# Design review: a nanobody against a bacterial DUF721 domain

The target is a DUF721 domain-containing protein from bacteria, and the sequence below may be only one domain of it. The binder is a nanobody, a single antibody domain that meets its target mainly through three loops, CDR1 to CDR3. Every structure and binding effect described here was computed; none was measured at the bench. Residues are numbered sequentially along each chain shown, not by an antibody scheme.

Target sequence: MKQLGEIIRATLKELGIEKPIQQYEALVVWPKVAGEKIAAVTEPRHIINGKLFIKVHNAAWRNELIFHRSELIRKMNQQIGRTVVREIILI

Starting nanobody: QVQLVETGGGLVQTGGSLRLSCKASGRTLGLLTMGWFRQAPGKERDFVAKIYVVVGVPTYADSVKGRFTISRDNASNMVYLLMNNLKPEDTAVYYCAASKIIPIGGGGLSVPDYWGQGTQVTVSS

Backbone model:
Amino acid sequence: MKQLGEIIRATLKELGIEKPIQQYEALVVWPKVAGEKIAAVTEPRHIINGKLFIKVHNAAWRNELIFHRSELIRKMNQQIGRTVVREIILI
Amino acid sequence: QVQLVETGGGLVQTGGSLRLSCKASGRTLGLLTMGWFRQAPGKERDFVAKIYVVVGVPTYADSVKGRFTISRDNASNMVYLLMNNLKPEDTAVYYCAASKIIPIGGGGLSVPDYWGQGTQVTVSS
């Protein structure tokens, strides 16, 4: 089976957005890395120059996620297979 | 460029079950999420459930957790909402909704890019 990163890249290529293609991988993989609880209260919005912007709908989870950003970044880049996410910005 | 058509609504007794279907057609490869909202009479449209279509992760509103299950058949571009243990407060028009990886108007299911026409679900006492 193809790695998740290969599937994501193929999808983005078909959409004609190849130049920033690697950065959009983070938007697709976020719910898998974050898990159902966090995914339910968050929405990945966009990624710019390695900064992944995540809208958080719950103030308690926003405060909690601040302390988990480094681990989430590590897990996301592991899932993608390349260093794509450098920062997570909670909005 | 993406069309969403809901089916499966109807009348059901309290405690009963119903399965809604949503077929997506058009340029569906760019979708990030598909899901369901509902609108009861006199109320605003509320989130029910969504599924991230590539990775298959579902999320649910608190009011439906444990009773509703969202699933997707990638081969058919179908998303299903299985609604069990229905209550009168579940009565609403249910809308299929979808958001793109590159959003037209702001991203995610807080502002979906595409909507279906809706299907009525009525739960009798």
């Amino acid at each position: 089976m193809k790695q998740l990163g290969e599937i994501i890249r193929a999808t983005l290529k078909e959409l004609g957005i190849e130049k920033p293609i690697q950065q959009y991988e983070a938007l697709v993989v976020w719910p898998k890395v974050a898990g159902e609880k966090i995914a339910a209260v968050t929405e990945p919005r966009h990624i710019i120059n390695g900064k992944l912007f995540i809208k958080v709908h719950n103030a308690a989870w926003r405060n909690e996620l601040i302390f988990h950003r480094s681990e989430l970044i590590r897990k996301m880049n592991q899932q993608i297979g390349r260093t794509v996410v450098r920062e997570i910005i909670l909005i | 460029q993406v069309q969403l058509v809901e089916t499966g609504g109807g009348l059901v007794q309290t405690g009963g079950s119903l399965r809604l279907s949503c077929k997506a057609s058009g340029r569906t490869l760019g979708l990030l999420t598909m899901g369901w909202f509902r609108q009861a009479p006199g109320k605003e449209r509320d989130f029910v459930a969504k599924i991230y279509v590539v990775v298959g992760v579902p999320t649910y509103a608190d009011s439906v957790k444990g009773r509703f299950t969202i699933s997707r058949d990638n081969a058919s571009n179908m998303v299903y909402l299985l609604m069990n243990n229905l209550k009168p407060e579940d009565t609403a028009v249910y809308y299929c909704a979808a958001s793109k990886i590159i959003p037209i108007g702001g991203g995610g299911l807080s502002v979906p890019d595409y909507w279906g026409q809706g299907t009525q679900v009525t739960v009798s006492s």

The site poses a mixed chemical problem. Target helices offer a greasy surface that includes Tyr24, Leu27, Val28 and Pro31, while a neighboring strand brings Glu43, Arg45, His46 and Ile47. A binder has to cover the first with hydrophobic side chains and satisfy the charges and backbone groups of the second. The starting nanobody placed CDR2 valines and Tyr52 over the helices, with Lys50 in a salt bridge to target Glu43 and CDR3 reaching both regions.

## 1. p.Gly30Leu

Gly30, in CDR1, only brushed target Leu15. The mutation was predicted to be neutral, and the incumbent stayed as it was. Leu30 did pack against Leu15, as a larger hydrophobic side chain might, but the binder's Tyr52 lost its contact with target Pro44. One contact may simply have offset the other.

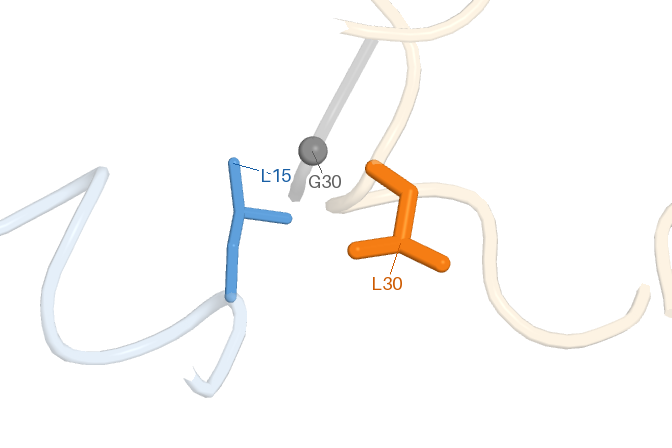
Close-up of p.Gly30Leu, with the old side chain gray, the new one orange and target Leu15 blue. These views use one predicted model apiece and draw its polar contacts as dashes; a bond that most other predictions lack is treated as absent in the text.

## 2. p.Lys50Phe + p.Gly108Thr

Lys50, in CDR2, formed a salt bridge with target Glu43, and Gly108, in CDR3, lightly touched the same residue. With both changed, the variant was predicted to bind more weakly, so the incumbent was retained. The model gave no reliable pose for it. Phenylalanine carries no charge to pair with Glu43, which may have contributed, but the two mutations were not separated.

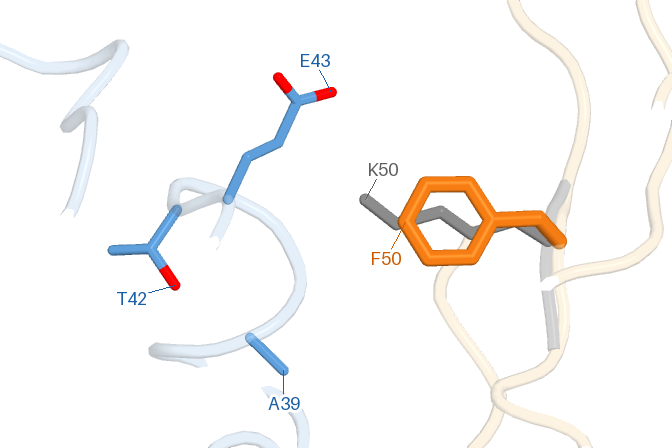
p.Lys50Phe laid onto the incumbent's pose, with target Ala39, Thr42 and Glu43.

## 3. p.Leu29Ser + p.Gly106Asn

Leu29, in CDR1, packed against target Glu14, a charged neighbor for a greasy side chain. Gly106, in CDR3, just grazed Arg45. Together the mutations were predicted to be strongly beneficial, and this variant became the incumbent. The pose shifted: Ser29 now sat against Gly16, and Asn106 made light contact with Ile21, Gln23 and Asn49. Elsewhere in the binder, Val54 gained Thr11, Ile101 gained Leu27 and Pro103 gained Tyr24, while Ile102 lost Tyr24. The added packing may explain the gain, though neither mutation can claim it alone.

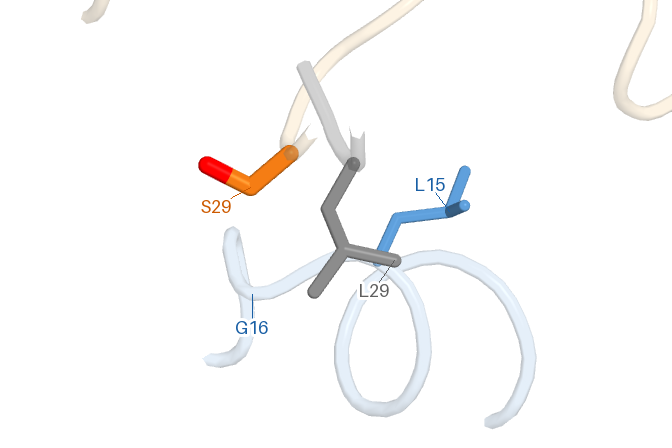
p.Leu29Ser in the new pose, with the old binder laid onto it and target Leu15 and Gly16 shown.

## 4. p.Gly108Asp

In the new incumbent, Gly108 shared a backbone-to-backbone hydrogen bond with target Ile47. Aspartate at this position was predicted to be highly deleterious here, and the incumbent was kept. No dependable pose emerged, so the contacts cannot explain the result. One possibility is that the added negative charge found no suitable partner.

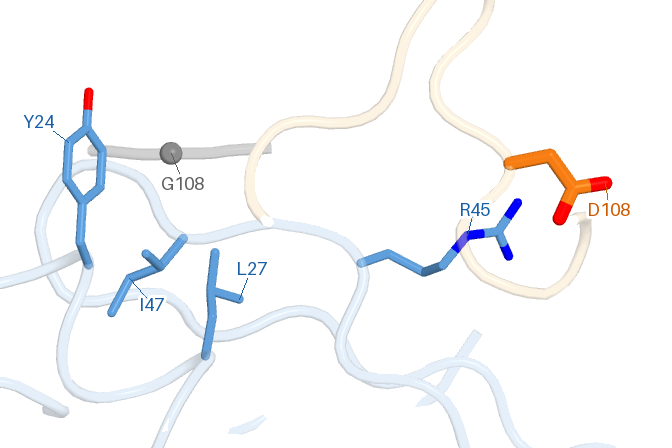
p.Gly108Asp laid onto the incumbent's pose, with target Tyr24, Leu27, Arg45 and Ile47.

## 5. p.Ser29Leu + p.Gly30Leu

This variant put leucine at two adjacent CDR1 positions. Ser29 had packed against target Gly16, and Gly30 had only skimmed Leu15 and Ile17. Binding was predicted to be far weaker, and the incumbent did not change. In a shifted pose, Leu29 packed against Thr11 and Leu30 held no steady contact. Ile102 regained Tyr24, but Val54 lost Thr11, Val57 lost Lys32 and Ile101 lost Leu27. The pair probably added greasy surface without enough hydrophobic target to cover it.

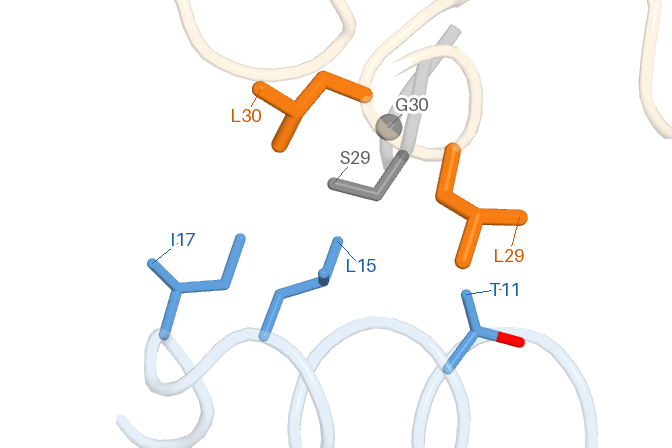
p.Ser29Leu and p.Gly30Leu in the new pose, with the old binder laid onto it and target Thr11, Leu15 and Ile17 shown.

## 6. p.Thr59Ser + p.Gly108Phe + p.Leu109Gly

Thr59, in CDR2, packed against target Ala39 and Ala40. In CDR3, Gly108 held its backbone hydrogen bond to Ile47 and Leu109 packed against His46. The triple change was predicted to be severely harmful, leaving the incumbent in place. The pose was not trustworthy. Glycine cannot replace leucine's hydrophobic side chain, a plausible part of the loss, but the three effects remain tangled.

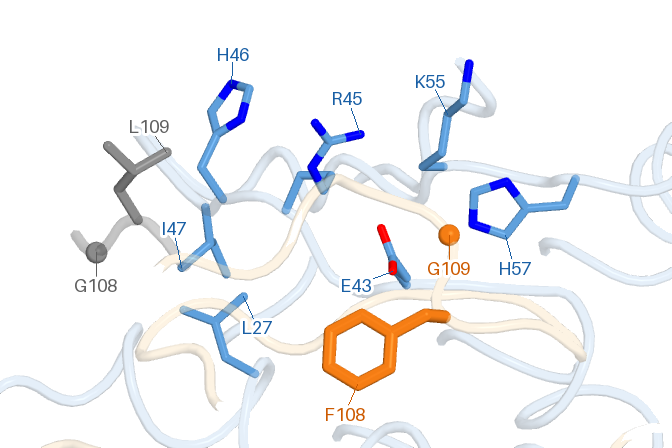
p.Gly108Phe and p.Leu109Gly laid onto the incumbent's pose, with target Leu27, Glu43, Arg45, His46, Ile47, Lys55 and His57.

## 7. p.Val55Asp

Val55, in CDR2, packed against target Val28. Replacing it with aspartate was predicted to weaken binding greatly, and the incumbent stood. The model docked the binder differently: Asp55 formed a salt bridge with Lys37 and both packed against and hydrogen-bonded to Trp61. Those contacts look respectable by themselves, but a charged side chain is poorly suited to Val28, which may be why the original arrangement was lost.

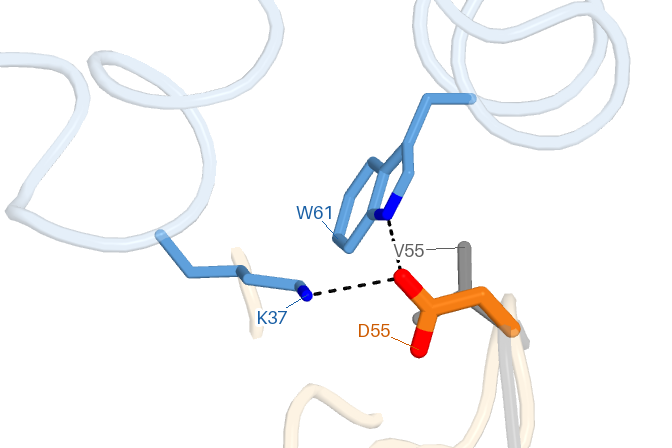
p.Val55Asp in its new pose, with the old binder laid onto it and target Lys37 and Trp61 shown.

## 8. p.Ser99Lys

Ser99, in CDR3, had no lasting contact with the target. Lysine here was predicted to be helpful, by a clear margin, and the variant became the incumbent. Lys99 packed against target Glu43 and formed a salt bridge with it, although it also sat near the like-charged Arg45. The binder's Lys50 gained a side-chain hydrogen bond to the backbone of Ala39, Gly107 a backbone hydrogen bond to Gln23, and Leu109 packing on Gln23. Tyr52, Val54 and Pro58 lost contacts with Pro44, Thr11 and Glu36 respectively. The new charge pairing is the likeliest source of the gain.

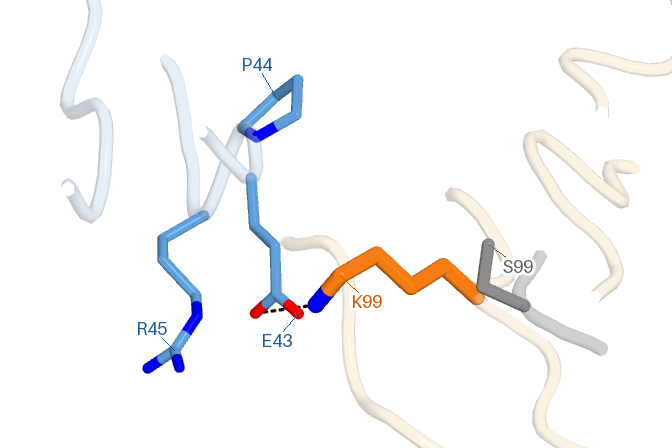
Close-up of p.Ser99Lys, with target Glu43, Pro44 and Arg45.

## 9. p.Gly30Leu + p.Gly108Asp

Gly30 now had no steady target contact, and Gly108 lightly touched Gln23, Ile47 and Ile48. The combination was predicted to be strongly deleterious, so the incumbent was unchanged. Leu30 packed against Leu15, but Asp108 merely brushed Arg45. As the pose shifted, Lys50 lost its hydrogen bonds to the backbones of Ala39 and Thr42, and Lys99 moved away from Arg45. Pro58 regained Glu36 and Ile102 regained Tyr24. An aspartate without a firm charge partner may have cost more than the leucine returned.

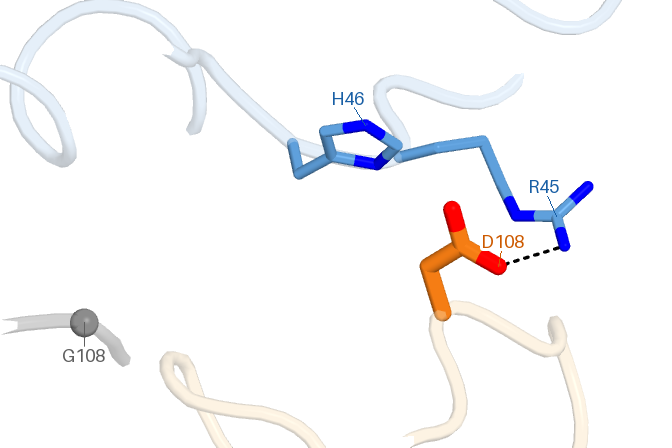
p.Gly108Asp from the double variant in its new pose, with the old binder laid onto it and target Arg45 and His46 shown.

## 10. p.Gly30Leu + p.Gly108Asp + p.Pro112Glu

This variant repeated the previous pair and added a third CDR3 mutation at Pro112, which had no steady target contact. The set was predicted to bind much more tightly than the incumbent and replaced it. Leu30 now packed against target Tyr24. Asp108 formed a salt bridge with Lys19, hydrogen-bonded to Gln23 and to the backbone of Asn49, and packed against Ile48. Ile104 gained Ile48, Asn106 a backbone hydrogen bond to Lys19, and Ser110 a side-chain hydrogen bond to the backbone of Arg45; Val111 lost Leu27.

The paired negative charge at 108 fits the gain. Against the previous variant, only p.Pro112Glu differed, yet Glu112 made no steady contact itself. Any effect it had was therefore indirect, and the contacts do not show how it arose.

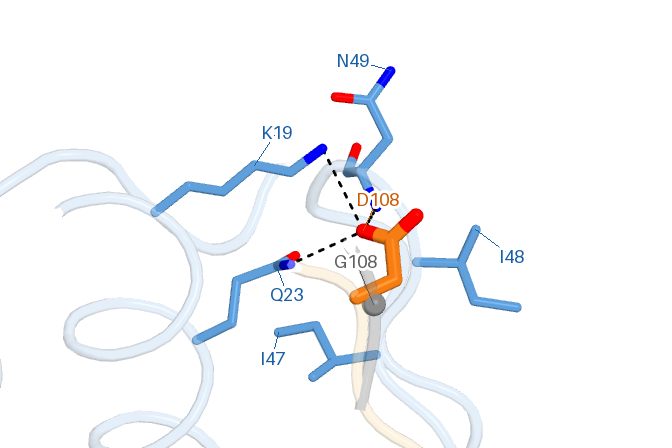
Close-up of p.Gly108Asp from the triple variant, with target Lys19, Gln23, Ile47, Ile48 and Asn49.

## 11. p.Val57Pro + p.Leu109Asp + p.Asp113Tyr

Val57, in CDR2, packed against target Pro31. Leu109 was now well buried in CDR3 contacts, packing against Gln23, Tyr24, Leu27 and Ile47 and sharing a backbone-to-backbone hydrogen bond with Ile47. Asp113 formed a salt bridge with Arg45. Changing all three was predicted to be very harmful, and the incumbent held. No pose was reliable enough to read. The variant put a charge where leucine had met greasy residues and removed the acid facing Arg45; either could have hurt.

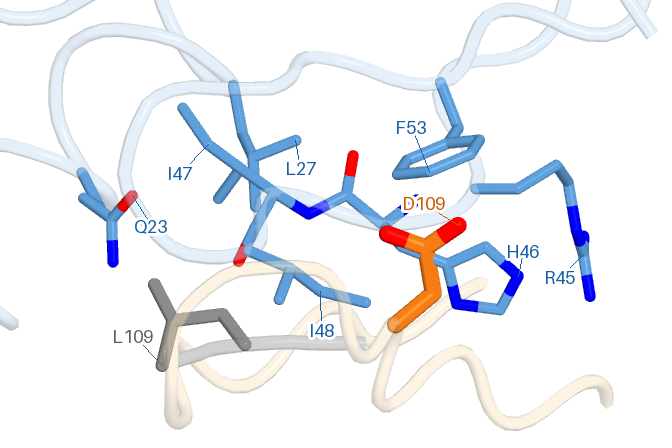
p.Leu109Asp laid onto the incumbent's pose, with target Gln23, Leu27, Arg45, His46, Ile47, Ile48 and Phe53.

## 12. p.Leu109Gly + p.Ser110Asp

Leu109 had the contacts just described. Its neighbor Ser110 hydrogen-bonded through its side chain to the backbone of target Arg45 and to His46. The variant was predicted to bind more weakly, and the incumbent was kept. Gly109 preserved the backbone hydrogen bond to Ile47 but lost all the side-chain packing, while Asp110 kept only His46. Leu30, Val54 and Val55 gained Ile17, Thr11 and Ile8, but Ile104 lost Ile48, and both Asn106 and Asp108 lost their bonds to Lys19. Missing hydrophobic cover at 109 is a reasonable partial explanation.

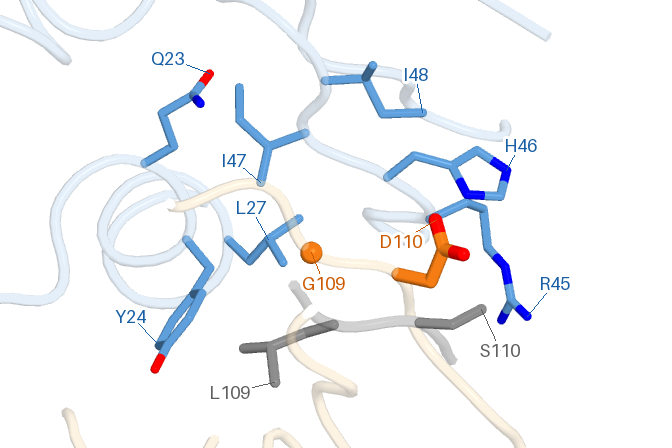
Close-up of p.Leu109Gly and p.Ser110Asp, with target Gln23, Tyr24, Leu27, Arg45, His46, Ile47 and Ile48.

## 13. p.Thr59Tyr + p.Asp108Thr + p.Leu109Val

Thr59 packed against target Ala39 and Ala40, Asp108 engaged Lys19, Gln23, Ile48 and Asn49, and Leu109 filled its greasy niche. The three mutations together were predicted to be highly deleterious; the incumbent remained. Tyr59 reached Pro31, Glu36 and Ala39, but Thr108 only grazed Ile47 and Ile48. Val109 kept its backbone hydrogen bond and packed against Leu27 alone. Leu30 gained Ile17 and Val54 gained Thr11, whereas Val55, Val57 and Ile104 lost Lys32, Pro31 and Ile48. Threonine cannot supply the charge that had paired with Lys19, a probable contributor.

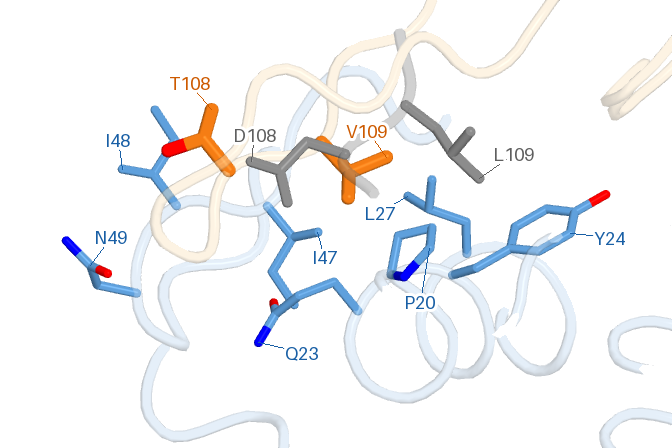
Close-up of p.Leu109Val and p.Asp108Thr, with target Pro20, Gln23, Tyr24, Leu27, Ile47, Ile48 and Asn49.

## 14. p.Val54Thr + p.Val55Thr + p.Asp108Gly

In CDR2, Val54 packed against target Val28 and Val55 against Lys32. Asp108 still held its salt bridge and hydrogen bonds. Binding was predicted to drop sharply, and the incumbent carried on. Thr54 kept Val28 and added a hydrogen bond to Tyr24, Thr55 scarcely met Val28, and Gly108 made only light contact with Gln23, Ile47 and Ile48. Ile104 lost Ile48, Asn106 its backbone bond to Lys19, and Ser110 its bond to His46. Loss of the charged side chain at 108 is a likely factor, though not an isolated one.

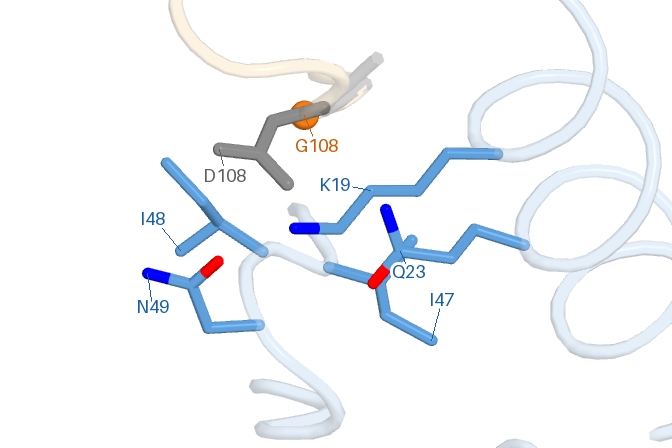
Close-up of p.Asp108Gly, with target Lys19, Gln23, Ile47, Ile48 and Asn49.

## 15. p.Val57Lys + p.Ile104Arg + p.Leu109Glu

All three original residues were hydrophobic: Val57 on target Pro31, Ile104 on Ile48, and Leu109 on Gln23, Tyr24, Leu27 and Ile47. Their charged replacements were jointly predicted to be severely harmful, and the incumbent was retained. The model settled on no credible pose. Placing charges against largely greasy surface probably hurt, but the share of each mutation is unknown.

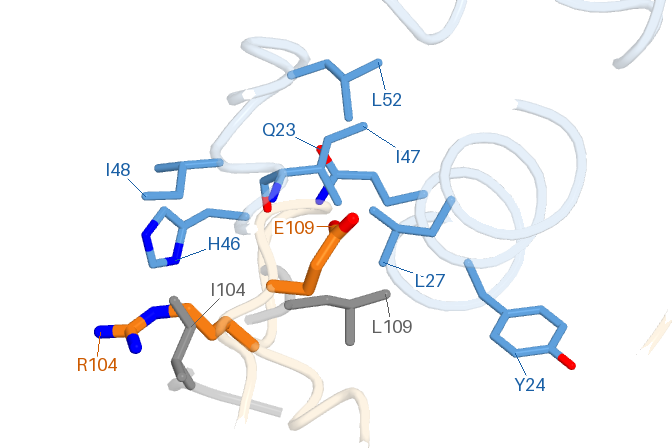
p.Leu109Glu and p.Ile104Arg laid onto the incumbent's pose, with target Gln23, Tyr24, Leu27, His46, Ile47, Ile48 and Leu52.

## 16. p.Ser110Thr

Ser110 hydrogen-bonded through its side chain to the backbone of target Arg45 and to His46. Threonine was predicted to be harmless, with no meaningful change, so the incumbent stayed. Thr110 kept both hydrogen bonds, as its hydroxyl group would allow, although Ile104 lost its packing on Ile48.

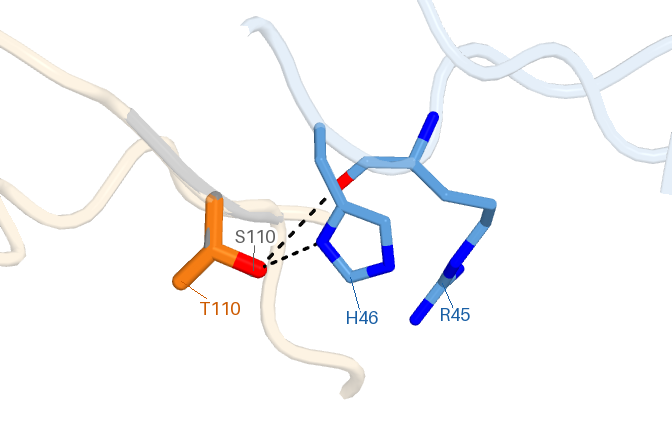
Close-up of p.Ser110Thr, with target Arg45 and His46.

## 17. p.Thr59Trp + p.Leu109Thr

Thr59 rested on target Ala39 and Ala40, and Leu109 on its cluster around Tyr24 and Leu27. Altering both was predicted to be strongly deleterious, and the incumbent was not replaced. No pose could be trusted. Threonine is smaller and more polar than leucine, so weaker hydrophobic cover at 109 is plausible; the bulky tryptophan at 59 may also have mattered.

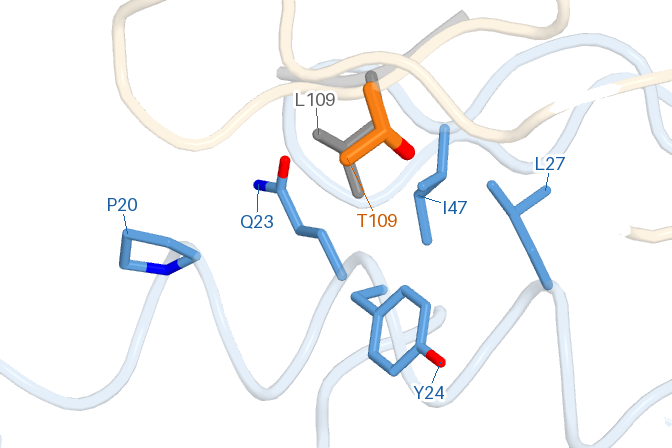
Close-up of p.Leu109Thr, with target Pro20, Gln23, Tyr24, Leu27 and Ile47.

## 18. p.Val55Thr

Val55 packed against target Lys32. Threonine alone was predicted to be neutral, and the incumbent went forward unaltered. Thr55 packed against both Val28 and Lys32, so a small, uncharged side chain of similar size seemed sufficient. This also makes p.Val55Thr an unlikely main cause of the earlier loss alongside p.Val54Thr and p.Asp108Gly.

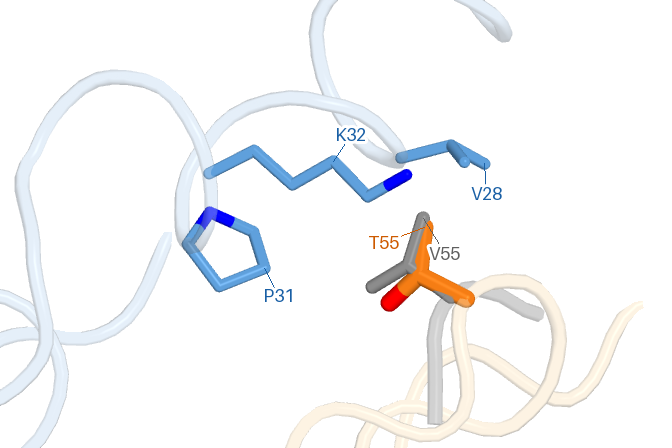
Close-up of p.Val55Thr, with target Val28, Pro31 and Lys32.

## 19. p.Tyr52Asp + p.Gly107Ser

Tyr52, in CDR2, packed against target Pro31, and Gly107, in CDR3, made a backbone hydrogen bond to Gln23. The pair was predicted to bind far more weakly, and the incumbent was kept. Asp52 still touched Pro31, but Ser107 only skimmed Pro20 and Gln23. The pose shifted, costing Val55 its contact with Lys32, Val57 its contact with Pro31 and Asn106 its backbone bond to Lys19. Aspartate lacks tyrosine's aromatic surface, which may have mattered, but the loss cannot be assigned to either mutation.

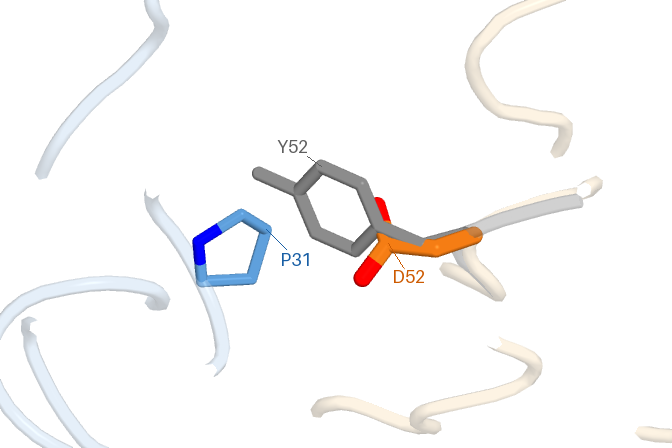
p.Tyr52Asp in the new pose, with the old binder laid onto it and target Pro31 shown.

## The overall best design

The best design was the triple variant p.Gly30Leu + p.Gly108Asp + p.Pro112Glu, built on the earlier p.Leu29Ser, p.Gly106Asn and p.Ser99Lys. It was predicted to bind far more tightly than the starting nanobody, with a confident modelled interface.

Final nanobody: QVQLVETGGGLVQTGGSLRLSCKASGRTSLLLTMGWFRQAPGKERDFVAKIYVVVGVPTYADSVKGRFTISRDNASNMVYLLMNNLKPEDTAVYYCAAKKIIPIGNGDLSVEDYWGQGTQVTVSS

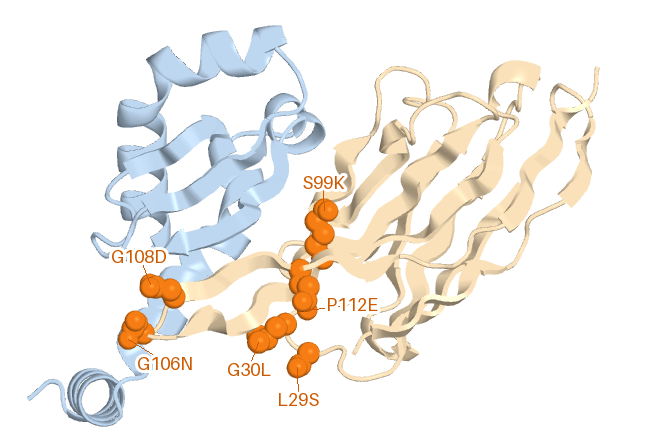
The whole final complex, with the target pale blue, the binder pale orange and the side chains that differ from the start shown as orange spheres.

## What this target wants from a binder

The predictions favor a hydrophobic CDR3 anchor at position 109, over target Tyr24, Leu27 and Ile47. Leucine served best: glycine, valine, threonine, aspartate and glutamate all appeared in weaker variants, though always with other mutations.

Around that anchor, they favor charges with definite partners. Lys99 facing Glu43 has the clearest support, since it was tested alone. Asp108 suited the site when it reached Lys19 alongside Leu30 and Glu112, but not in the two variants without Glu112. It is best treated as part of that set. Position 110 wants a small hydroxyl side chain, serine or threonine.

In CDR2, position 55 accepted valine or threonine but not aspartate. The evidence is softer for keeping Lys50, Tyr52, Val57 and a small Thr59, because their replacements were always tested in company. In CDR1, Ser29 with Leu30 belongs to the best design, whereas leucine at both positions was predicted to be harmful.

What the predictions advise against is charge on the greasy helical face, loss of bulk at 109, and an acid at 108 with no basic partner within reach.